# Designing a nanobody against a Micromonospora SnoaL-like protein

Our target is a SnoaL-like protein from Micromonospora, or possibly one domain of it: MKSAEASVRESIERFLRGYARAVEAGDSGTIAASYAESYIEGDPSTSAVVTNDAEYRAALDARHTAMTEQFGLTGARVVVDDVLDLAPGHVLVHTRWTLDFAPSAGRAGSAQFAQTYVVRVGGDRPQILLYLSHEREDEALRKLGLVG

Our starting nanobody, numbered sequentially along the chain: DVQLVESGGGLVQAGGSLRLSCAASGFTFSDDYMYWGRQAPGKGREWVSGILWSDDNTAYASSVKGRFTISRDNAKNTLYLQMNNLKPEDTALYYCAKFSSLAALIFGSGTRVYWGQGTQVTVSS

Modelled complex:
């Protein structure tokens, strides 16, 4: 696959920086607006179709509260590793996330995860159509110190 | 088929107590993060309390901390919420819920939430 044009890469980096700020702040409106009306999420073990509706937006609010109050989330950052042409109007984006956790949960630290996105470009704004986590759920939880 | 069925709501005077139960089926209950939410009339849904797979890993919204206690009985597939020193502002439909996966919860991605039908709690002044 070929690297996307520099202007497309810059647009994707701007988009994902804004998305990461929304994730960190719990801005469910901006998070939901970053996704298509339906999208696919997956990891090595599972995949599912998600409908981006009012119940989804309510779930984003509950998720953020759980992340801050239950798990002590204090920061979320993303780095774009690659932006590759996939098909006309669509790019494949490889990223690495870093989540920061505060000591009030009993363990201070950071965890890194790789995420791959398919993003539709060329409209009014980029939209995520699919994301894939590279790590199994149990492995991700071990990185966060939630399971042994 | 995921099923979440709440019970234990009712009318209670301010300062009183109630214990809510949520019977769960259709998934491996002991492996899942569970939470209680509530929705007051004319307001949005509010996360109240969450629990990982044991009573050692609980968290509470600031408005209920010190008054409410979440617990679970994995042998009975049941989630509980003990509510003490109830206030009129606690009046709401209370429901138990789960995210479709823990990875989706942690990474902030959008998976479905399964909600119970809820049990009404009404606190009179």
């Amino acid at each position: 696959m070929k690297s996307a044009e520099a202007s497309v890469r810059e647009s994707i980096e701007r988009f994902l920086r804004g998305y990461a700020r929304a994730v960190e702040a719990g801005d469910s409106g901006t998070i939901a607006a970053s996704y298509a009306e339906s999208y696919i999420e997956g990891d090595p073990s599972t995949s599912a179709v998600v409908t981006n509706d009012a119940e989804y937006r309510a779930a984003l609010d509950a998720r953020h509260t759980a992340m801050t109050e239950q798990f002590g989330l204090t920061g979320a950052r993303v780095v774009v590793d690659d932006v590759l042409d996939l098909a006309p109007g669509h790019v494949l984006v490889h990223t690495r996330w870093t989540l920061d956790f505060a000591p009030s949960a009993g363990r201070a630290g950071s965890a890194q995860f790789a995420q791959t996105y398919v993003v539709r470009v060329g409209g009014d704004r980029p939209q995520i159509l699919l994301y894939l986590s590279h790590e199994r759920e149990d492995e991700a939880l071990r990185k966060l110190g939630l399971v042994g | 088929d995921v099923q979440l069925v709440e019970s234990g709501g009712g009318l209670v005077q301010a300062g009183g107590s109630l214990r809510l139960s949520c019977a769960a089926s259709g998934f491996t209950f002991s492996d899942d993060y569970m939470y209680w939410g509530r929705q007051a009339p004319g307001k949005g849904r509010e996360w109240v309390s969450g629990i990982l797979w044991s009573d050692d890993n609980t968290a509470y919204a600031s408005s209920v901390k010190g008054r409410f206690t979440i617990s679970r009985d994995n042998a009975k597939n049941t989630l509980y919420l003990q509510m003490n020193n109830l206030k009129p502002e606690d009046t709401a439909l209370y429901y138990c819920a789960k995210f479709s996966s823990l990875a989706a919860l942690i990474f902030g991605s959008g998976t479905r939430v399964y909600w119970g039908q809820g049990t009404q709690v009404t606190v009179s002044s």

Every structure and outcome here is a prediction model's view of the interface, and none is a laboratory measurement.

## 1. S100->T and R112->Y

We begin in the nanobody's CDR3 loop with S100->T and R112->Y. Neither original residue keeps a regular contact with the target.

This design underperforms the start in silico, so the start remains our reference, the design to beat. The tyrosine only grazes target residues such as V50, E55 and A59, while binder L102 and F107 lose their packing against target E137 and A140. Light contacts probably cannot repay those losses.

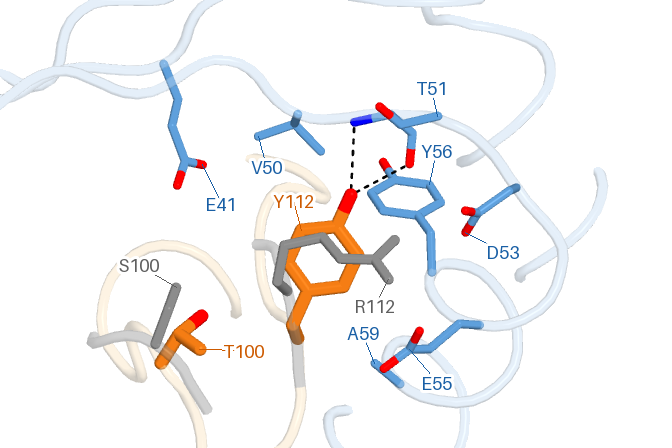
R112->Y and S100->T near target V50, E55 and A59, with old side chains gray, new ones orange and target residues blue. These views use one predicted model apiece and draw its polar contacts as dashes; the text counts only contacts that most of the models share.

## 2. D55->G and A104->E

Now take D55->G in CDR2 and A104->E in CDR3. The aspartate has no lasting partner on the target, and the alanine brushes target R63.

The pair outperforms the reference in silico, and we carry both forward. G55 has no lasting partner either, and E104 sits near the like charge of target E41, so their own contacts don't explain the gain. It may be indirect: binder W53, F107 and T111 now rest against target L141, E135 and Y56, respectively.

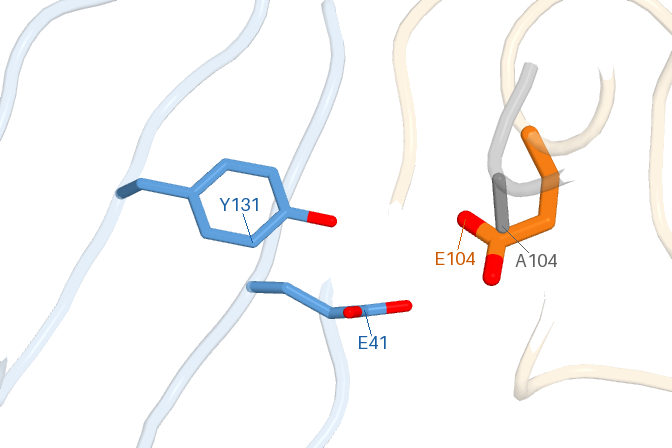
A104->E beside target E41 and Y131.

## 3. G50->S and G108->W

Here two glycines acquire side chains, through G50->S and G108->W. The first lightly touches target Q70; the second skims target R63, Q115, Y131 and S133.

In silico, the result underperforms by a wide margin. S50 hydrogen-bonds to target Q70 and W108 presses against target V23 and R63, but binder Y33 loses its own bond to Q70. The serine may compete with Y33, or the tryptophan may crowd the loop.

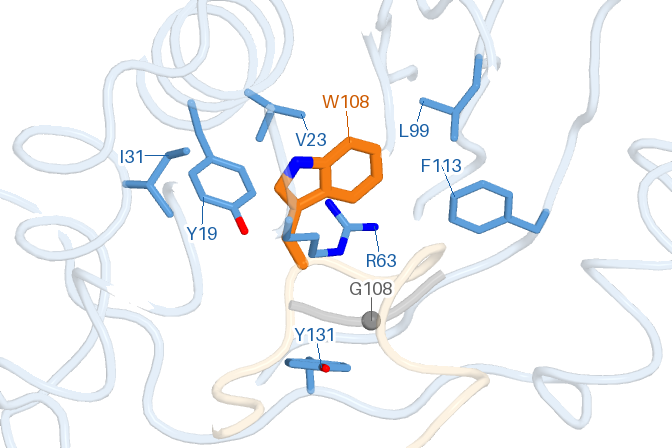
G108->W among target V23, R63 and Y131.

## 4. S100->A and T111->G

With S100->A and T111->G, we remove two hydroxyls. The serine has no consistent target contact, while the threonine lies against target Y56, A59 and L60.

This design outperforms in silico and becomes the reference. A100 stays out of contact, and G111 only grazes the threonine's partners. Elsewhere, the backbone of binder A103 bonds to target E137, and binder F99 and W115 meet target A62 and A59. Trimming the loop may let its neighbors settle closer, though we cannot credit either mutation alone.

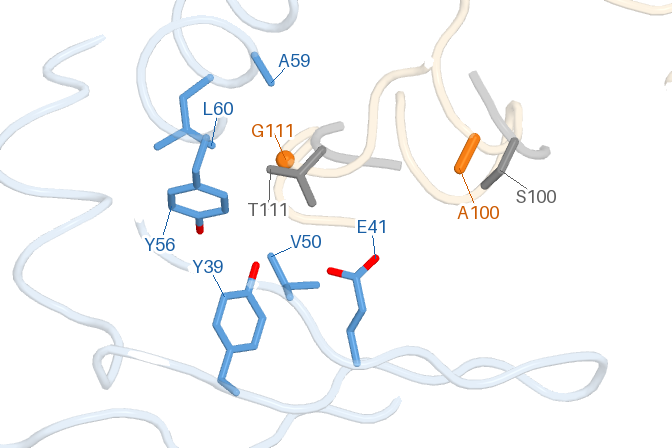
T111->G and S100->A with target Y56, A59 and L60.

## 5. Y33->K, N57->L and G108->V

Consider Y33->K, N57->L and G108->V. The tyrosine and asparagine both hydrogen-bond to target Q70, and the tyrosine also covers target A66 and F71. The glycine brushes target R63, Q115 and Y131.

The combination underperforms heavily in silico. No reliable binding arrangement emerges, so we have no new contacts to read. Removing two partners of Q70 could be responsible, as could a branched side chain at 108.

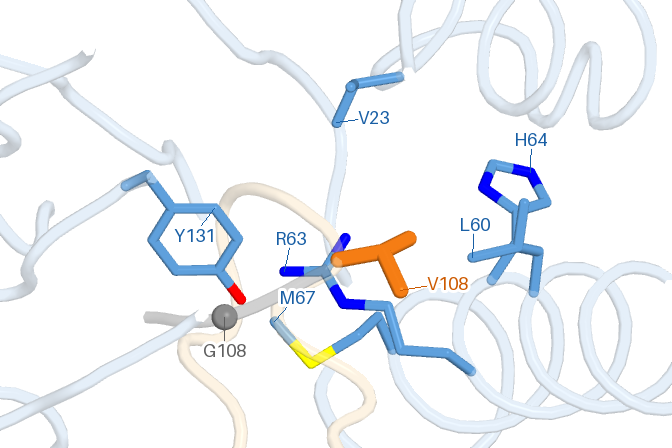
G108->V, laid onto the earlier design's pose, near target R63, M67 and Y131.

## 6. G50->S, S101->N and L102->V

We revisit G50->S, this time with S101->N and L102->V. G50 and S101 lightly touch target Q70 and E137. L102 bonds to E137 through its backbone and leans on target L141.

Against the reference, this greatly underperforms in silico. The nanobody repositions, with S50 bonding to target Q70, N101 to target D43, and V102 lying against target D138. Binder Y33 again loses its Q70 bond. The new contacts seem to come at the expense of a better arrangement.

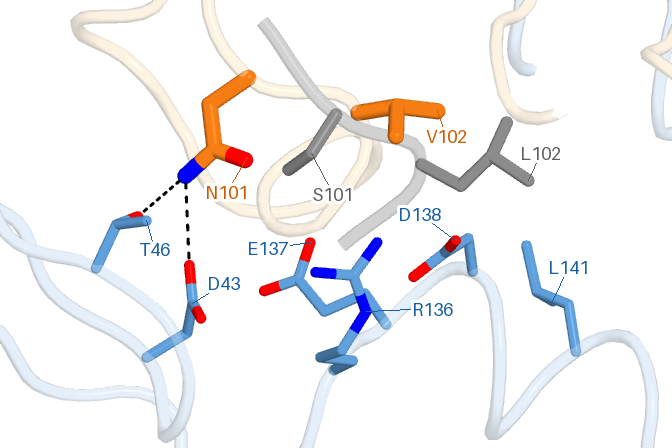
L102->V and S101->N with target D43, E137, D138 and L141.

## 7. S101->T, S109->N and G111->D

Next come S101->T, S109->N and G111->D. S101 grazes target E137, S109 hydrogen-bonds to target Y39 and Y131, and G111 skims target Y56, A59 and L60.

We get a design that underperforms sharply in silico. N109 keeps only the backbone bond to Y131, and T101 has no regular partner. D111 forms a salt bridge with target R63 but also approaches target E41. Placing a charge between another acid and a largely nonpolar patch may cost more than the bridge returns.

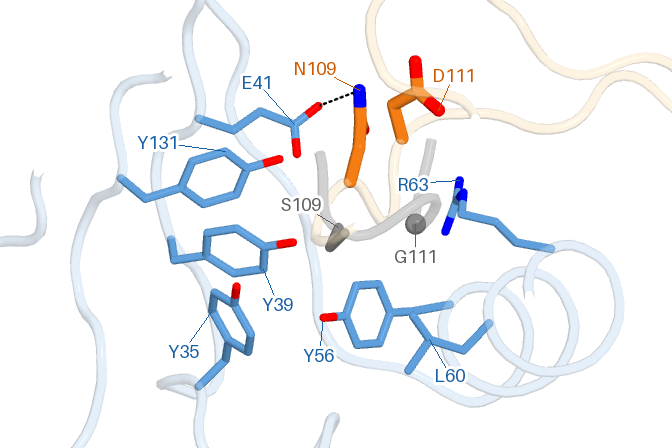
S109->N and G111->D among target Y39, E41, R63 and Y131.

## 8. F99->W and R112->K

What about F99->W with R112->K? The phenylalanine contacts target A62 and R63. In this reference, the arginine lies along target E41, A48 and V50 and forms a salt bridge with E41.

Together they underperform by a long way in silico. W99 extends to target A66, but K112 holds none of the arginine's contacts. Charge alone is apparently not enough there, perhaps because lysine lacks arginine's reach and flat end group. The larger ring at 99 may also contribute.

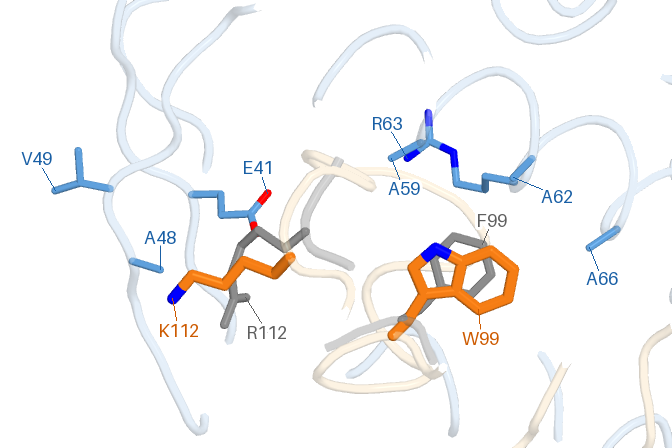
F99->W and R112->K with target E41, A48, A62, R63 and A66.

## 9. S101->Y, L102->E and I106->V

Now we make S101->Y, L102->E and I106->V. The serine brushes target E137. The leucine and isoleucine meet target L141 and L144, and their backbones bond to target E137 and R63.

In silico, this one underperforms severely. The binder changes position: Y101 engages target D43, T46 and R63, V106 moves to target M67 and L99, and E102 merely grazes target D138. Glutamate is plausibly a poor match for a site built from leucines and acids, although the other mutations cloud that reading.

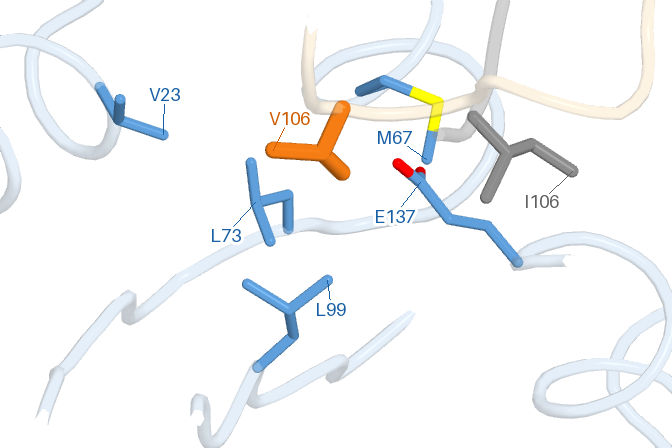
I106->V, with the old binder laid onto the new pose, near target M67, L99 and E137.

## 10. G50->S, L102->K and F107->Y

This design combines G50->S, L102->K and F107->Y. G50 sits by target Q70, and L102 by target E137 and L141. F107 nestles against target F113, E135, A140 and K143, with a backbone bond to Q115.

It underperforms the reference substantially in silico. K102 loses L141, and Y107 keeps F113 and Q115 but otherwise turns to target S133 and E137. Once more S50 bonds to Q70 while binder Y33 lets go. Added polarity probably disturbs the loop's hydrophobic fit.

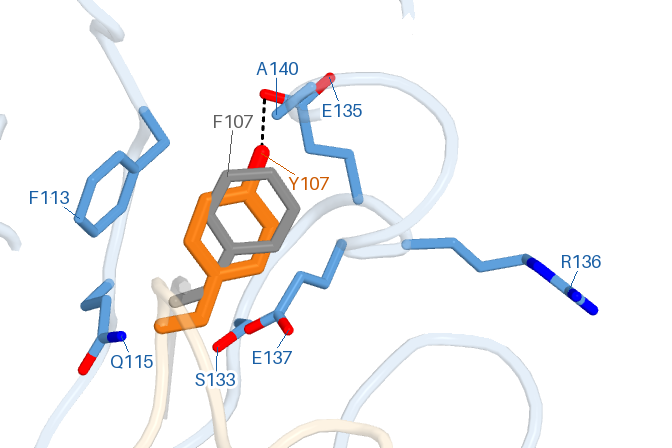
F107->Y among target F113, Q115, S133 and E137.

## 11. W53->H and L102->H

We introduce two histidines, W53->H and L102->H. Both original side chains touch target L141. The tryptophan also reaches target L146, and the leucine's backbone bonds to target E137.

The histidine pair strongly underperforms in silico. H53 contacts target V147 and H102 contacts target D138, so both have left the target's leucines. That patch likely prefers larger or more hydrophobic partners.

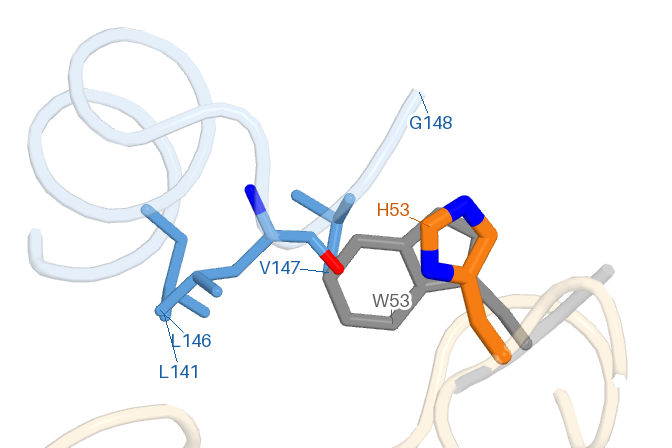
W53->H near target L141, L146 and V147.

## 12. Y33->F and F99->W

Here we exchange aromatics, with Y33->F and F99->W. Y33 lies against target A66, Q70 and F71 and hydrogen-bonds to Q70. F99 rests on target A62 and R63.

The in silico result is a large underperformance. F33 loses the hydrogen bond and the F71 contact. W99 adds A66, but binder L102 loses its hold on target E137 and L141. The missing hydroxyl is one suspect; the bulk of W99, shared with design 8, is another.

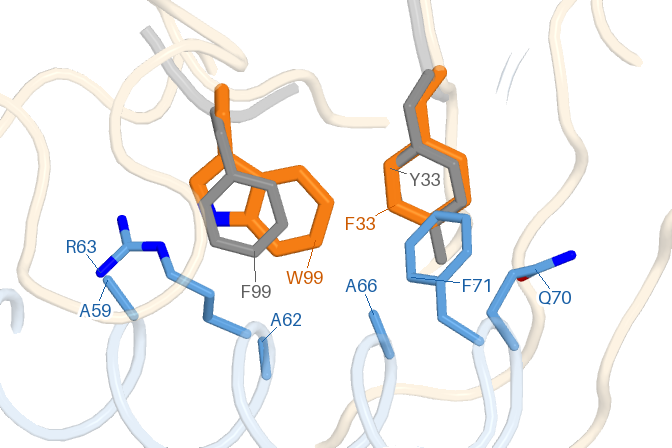
F99->W and Y33->F with target A62, R63, A66, Q70 and F71.

## 13. I106->Q and G110->A

Take I106->Q with G110->A. The isoleucine touches target L144 and makes a backbone bond to target R63. The glycine skims target A59, L60 and R63.

By a wide margin, the design underperforms in silico. Q106 turns toward target E137, and binder L102 loses its backbone bond there. A110 does fit against target Y56, A59 and L60, but that probably cannot replace a hydrophobic anchor, and its methyl may itself displace the loop.

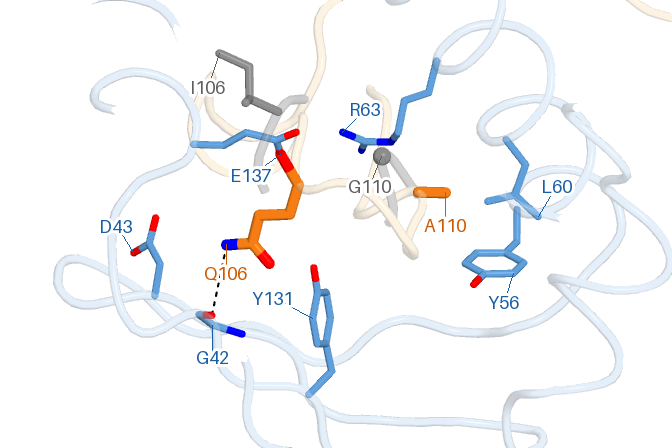
I106->Q and G110->A with target Y56, L60, R63 and E137.

## 14. N57->D, F99->P and S109->P

Now we try N57->D, F99->P and S109->P. The asparagine hydrogen-bonds to target Q70, the phenylalanine rests on target A62 and R63, and the serine bonds to target Y39 and Y131.

This trio outperforms the reference in silico, and we keep all three. D57 preserves the Q70 bonds and adds a salt bridge to target R107. P109 sits against target Y35 and Y131 with a backbone bond to R63, while P99 has no regular target contact. Binder K65 also pairs with target E69. Charge pairing and a stiffer loop could both help, but we cannot separate them.

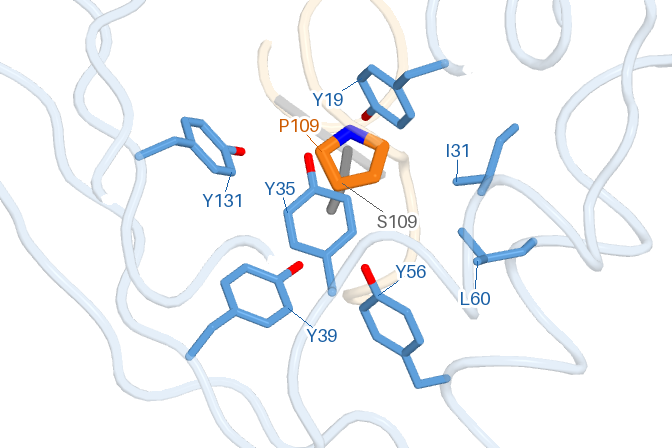
S109->P among target Y35, Y39 and Y131.

## 15. E104->D, P109->S and G111->A

From there we make E104->D, P109->S and G111->A. E104 lies near target E41, P109 contacts target Y35, Y131 and R63, and G111 grazes target Y56, A59 and L60.

The design underperforms steeply in silico. The nanobody sits differently, with S109 bonding to E41 and meeting target V50 and Y56. A111 makes only faint contacts, and D104 still faces a like charge. Losing the proline's fit against the tyrosines is a plausible cause.

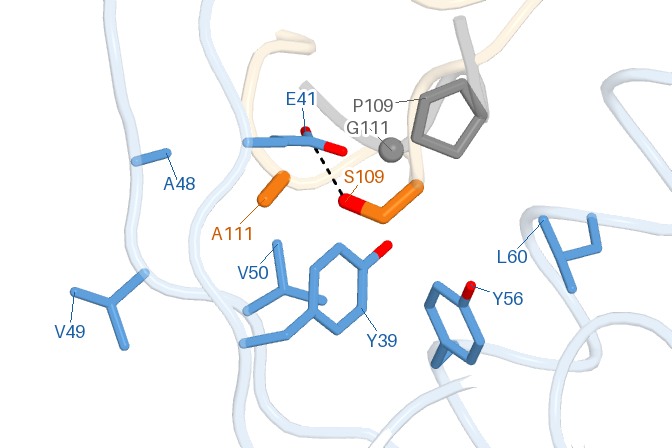
P109->S and G111->A, with the old binder laid onto the new pose, near target E41, V50 and Y56.

## 16. L105->V, F107->L and P109->Y

Consider L105->V, F107->L and P109->Y. L105 lies along target R63 and bonds to it through the backbone. F107 is now surrounded by target L99, A111, F113, A140 and L144, and P109 meets target Y35 and Y131.

In silico, these mutations greatly underperform the reference. The binder moves, leaving V105 just brushing target M67. L107 retains L99 and F113 but loses A111, A140 and L144, while Y109 reaches target V23, W97, Q115 and Y131. Shape appears to matter here as well as hydrophobicity.

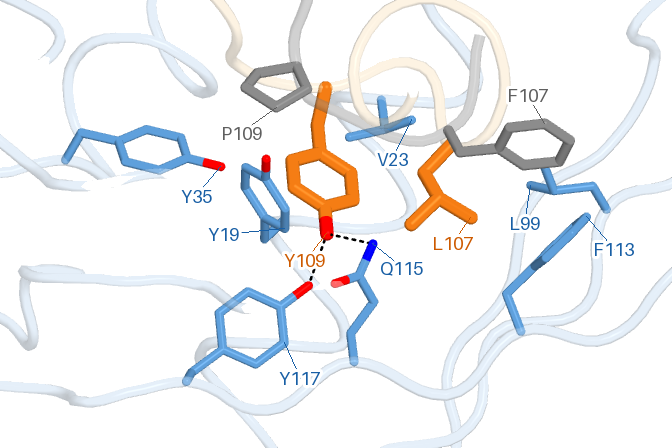
P109->Y and F107->L among target V23, L99, F113 and Q115.

## 17. E104->D and P109->S

We repeat E104->D and P109->S, leaving G111 alone. As before, the glutamate neighbors target E41, and the proline contacts target Y35, Y131 and R63.

This pair also underperforms heavily in silico, so a large loss does not require G111->A. D104 stays near E41, and S109 bonds to E41 and touches target Y39. Binder K65 loses its bridge to target E69. The proline's packing and rigidity may be what is missing, though the shorter acid could share the blame.

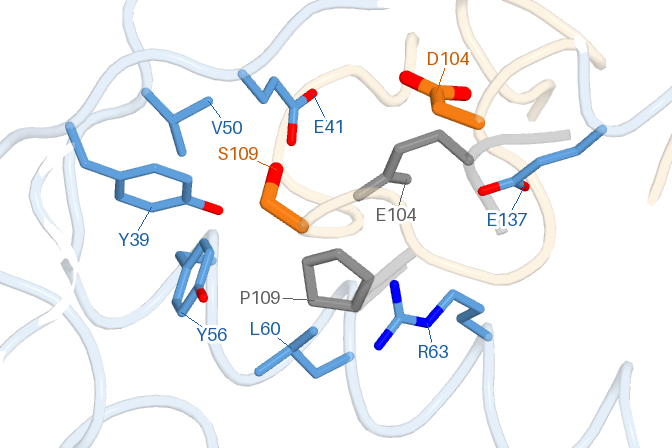
P109->S and E104->D with target Y39, E41 and R63.

## What this target wants from a binder

Our best is design 14, which far outperforms the start in silico and has a confidently predicted interface. It carries D55->G, N57->D, F99->P, S100->A, A104->E, S109->P and T111->G.

Its sequence is: DVQLVESGGGLVQAGGSLRLSCAASGFTFSDDYMYWGRQAPGKGREWVSGILWSGDDTAYASSVKGRFTISRDNAKNTLYLQMNNLKPEDTALYYCAKPASLAELIFGPGGRVYWGQGTQVTVSS

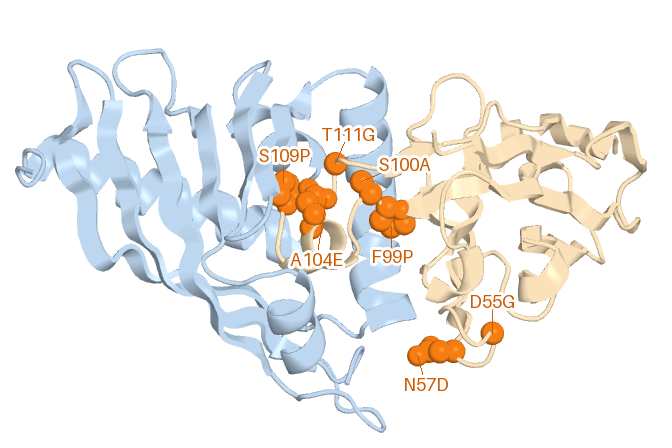
The whole final complex, with the target pale blue, the binder pale orange and side chains that differ from the start as orange spheres.

Because mutations always come in groups here, our lessons about single positions are inferences. The predictions favor a hydrophobic CDR3, with binder L102 against target F71 and L141, I106 against target M67, F71 and L144, and F107 in the pocket around target L99 and F113. Binder W53 extends this surface to target L146.

They also favor a compact turn, with glycines at binder 108, 110 and 111 and a proline at 109 against the target's tyrosines. The loop's backbone supplies hydrogen bonds to target R63. Around this core, the favored polar partners are binder Y33 and D57 for target Q70, with salt bridges from binder D57, K65 and R112 to target R107, E69 and E41, respectively.

What should we avoid? The predictions disfavor designs with polar replacements for the hydrophobic anchors, larger residues at the turn's glycines, serine at binder 50 or tryptophan at binder 99. Many such designs gain a contact locally and lose others across the interface, so we should judge each mutation by the whole predicted fit.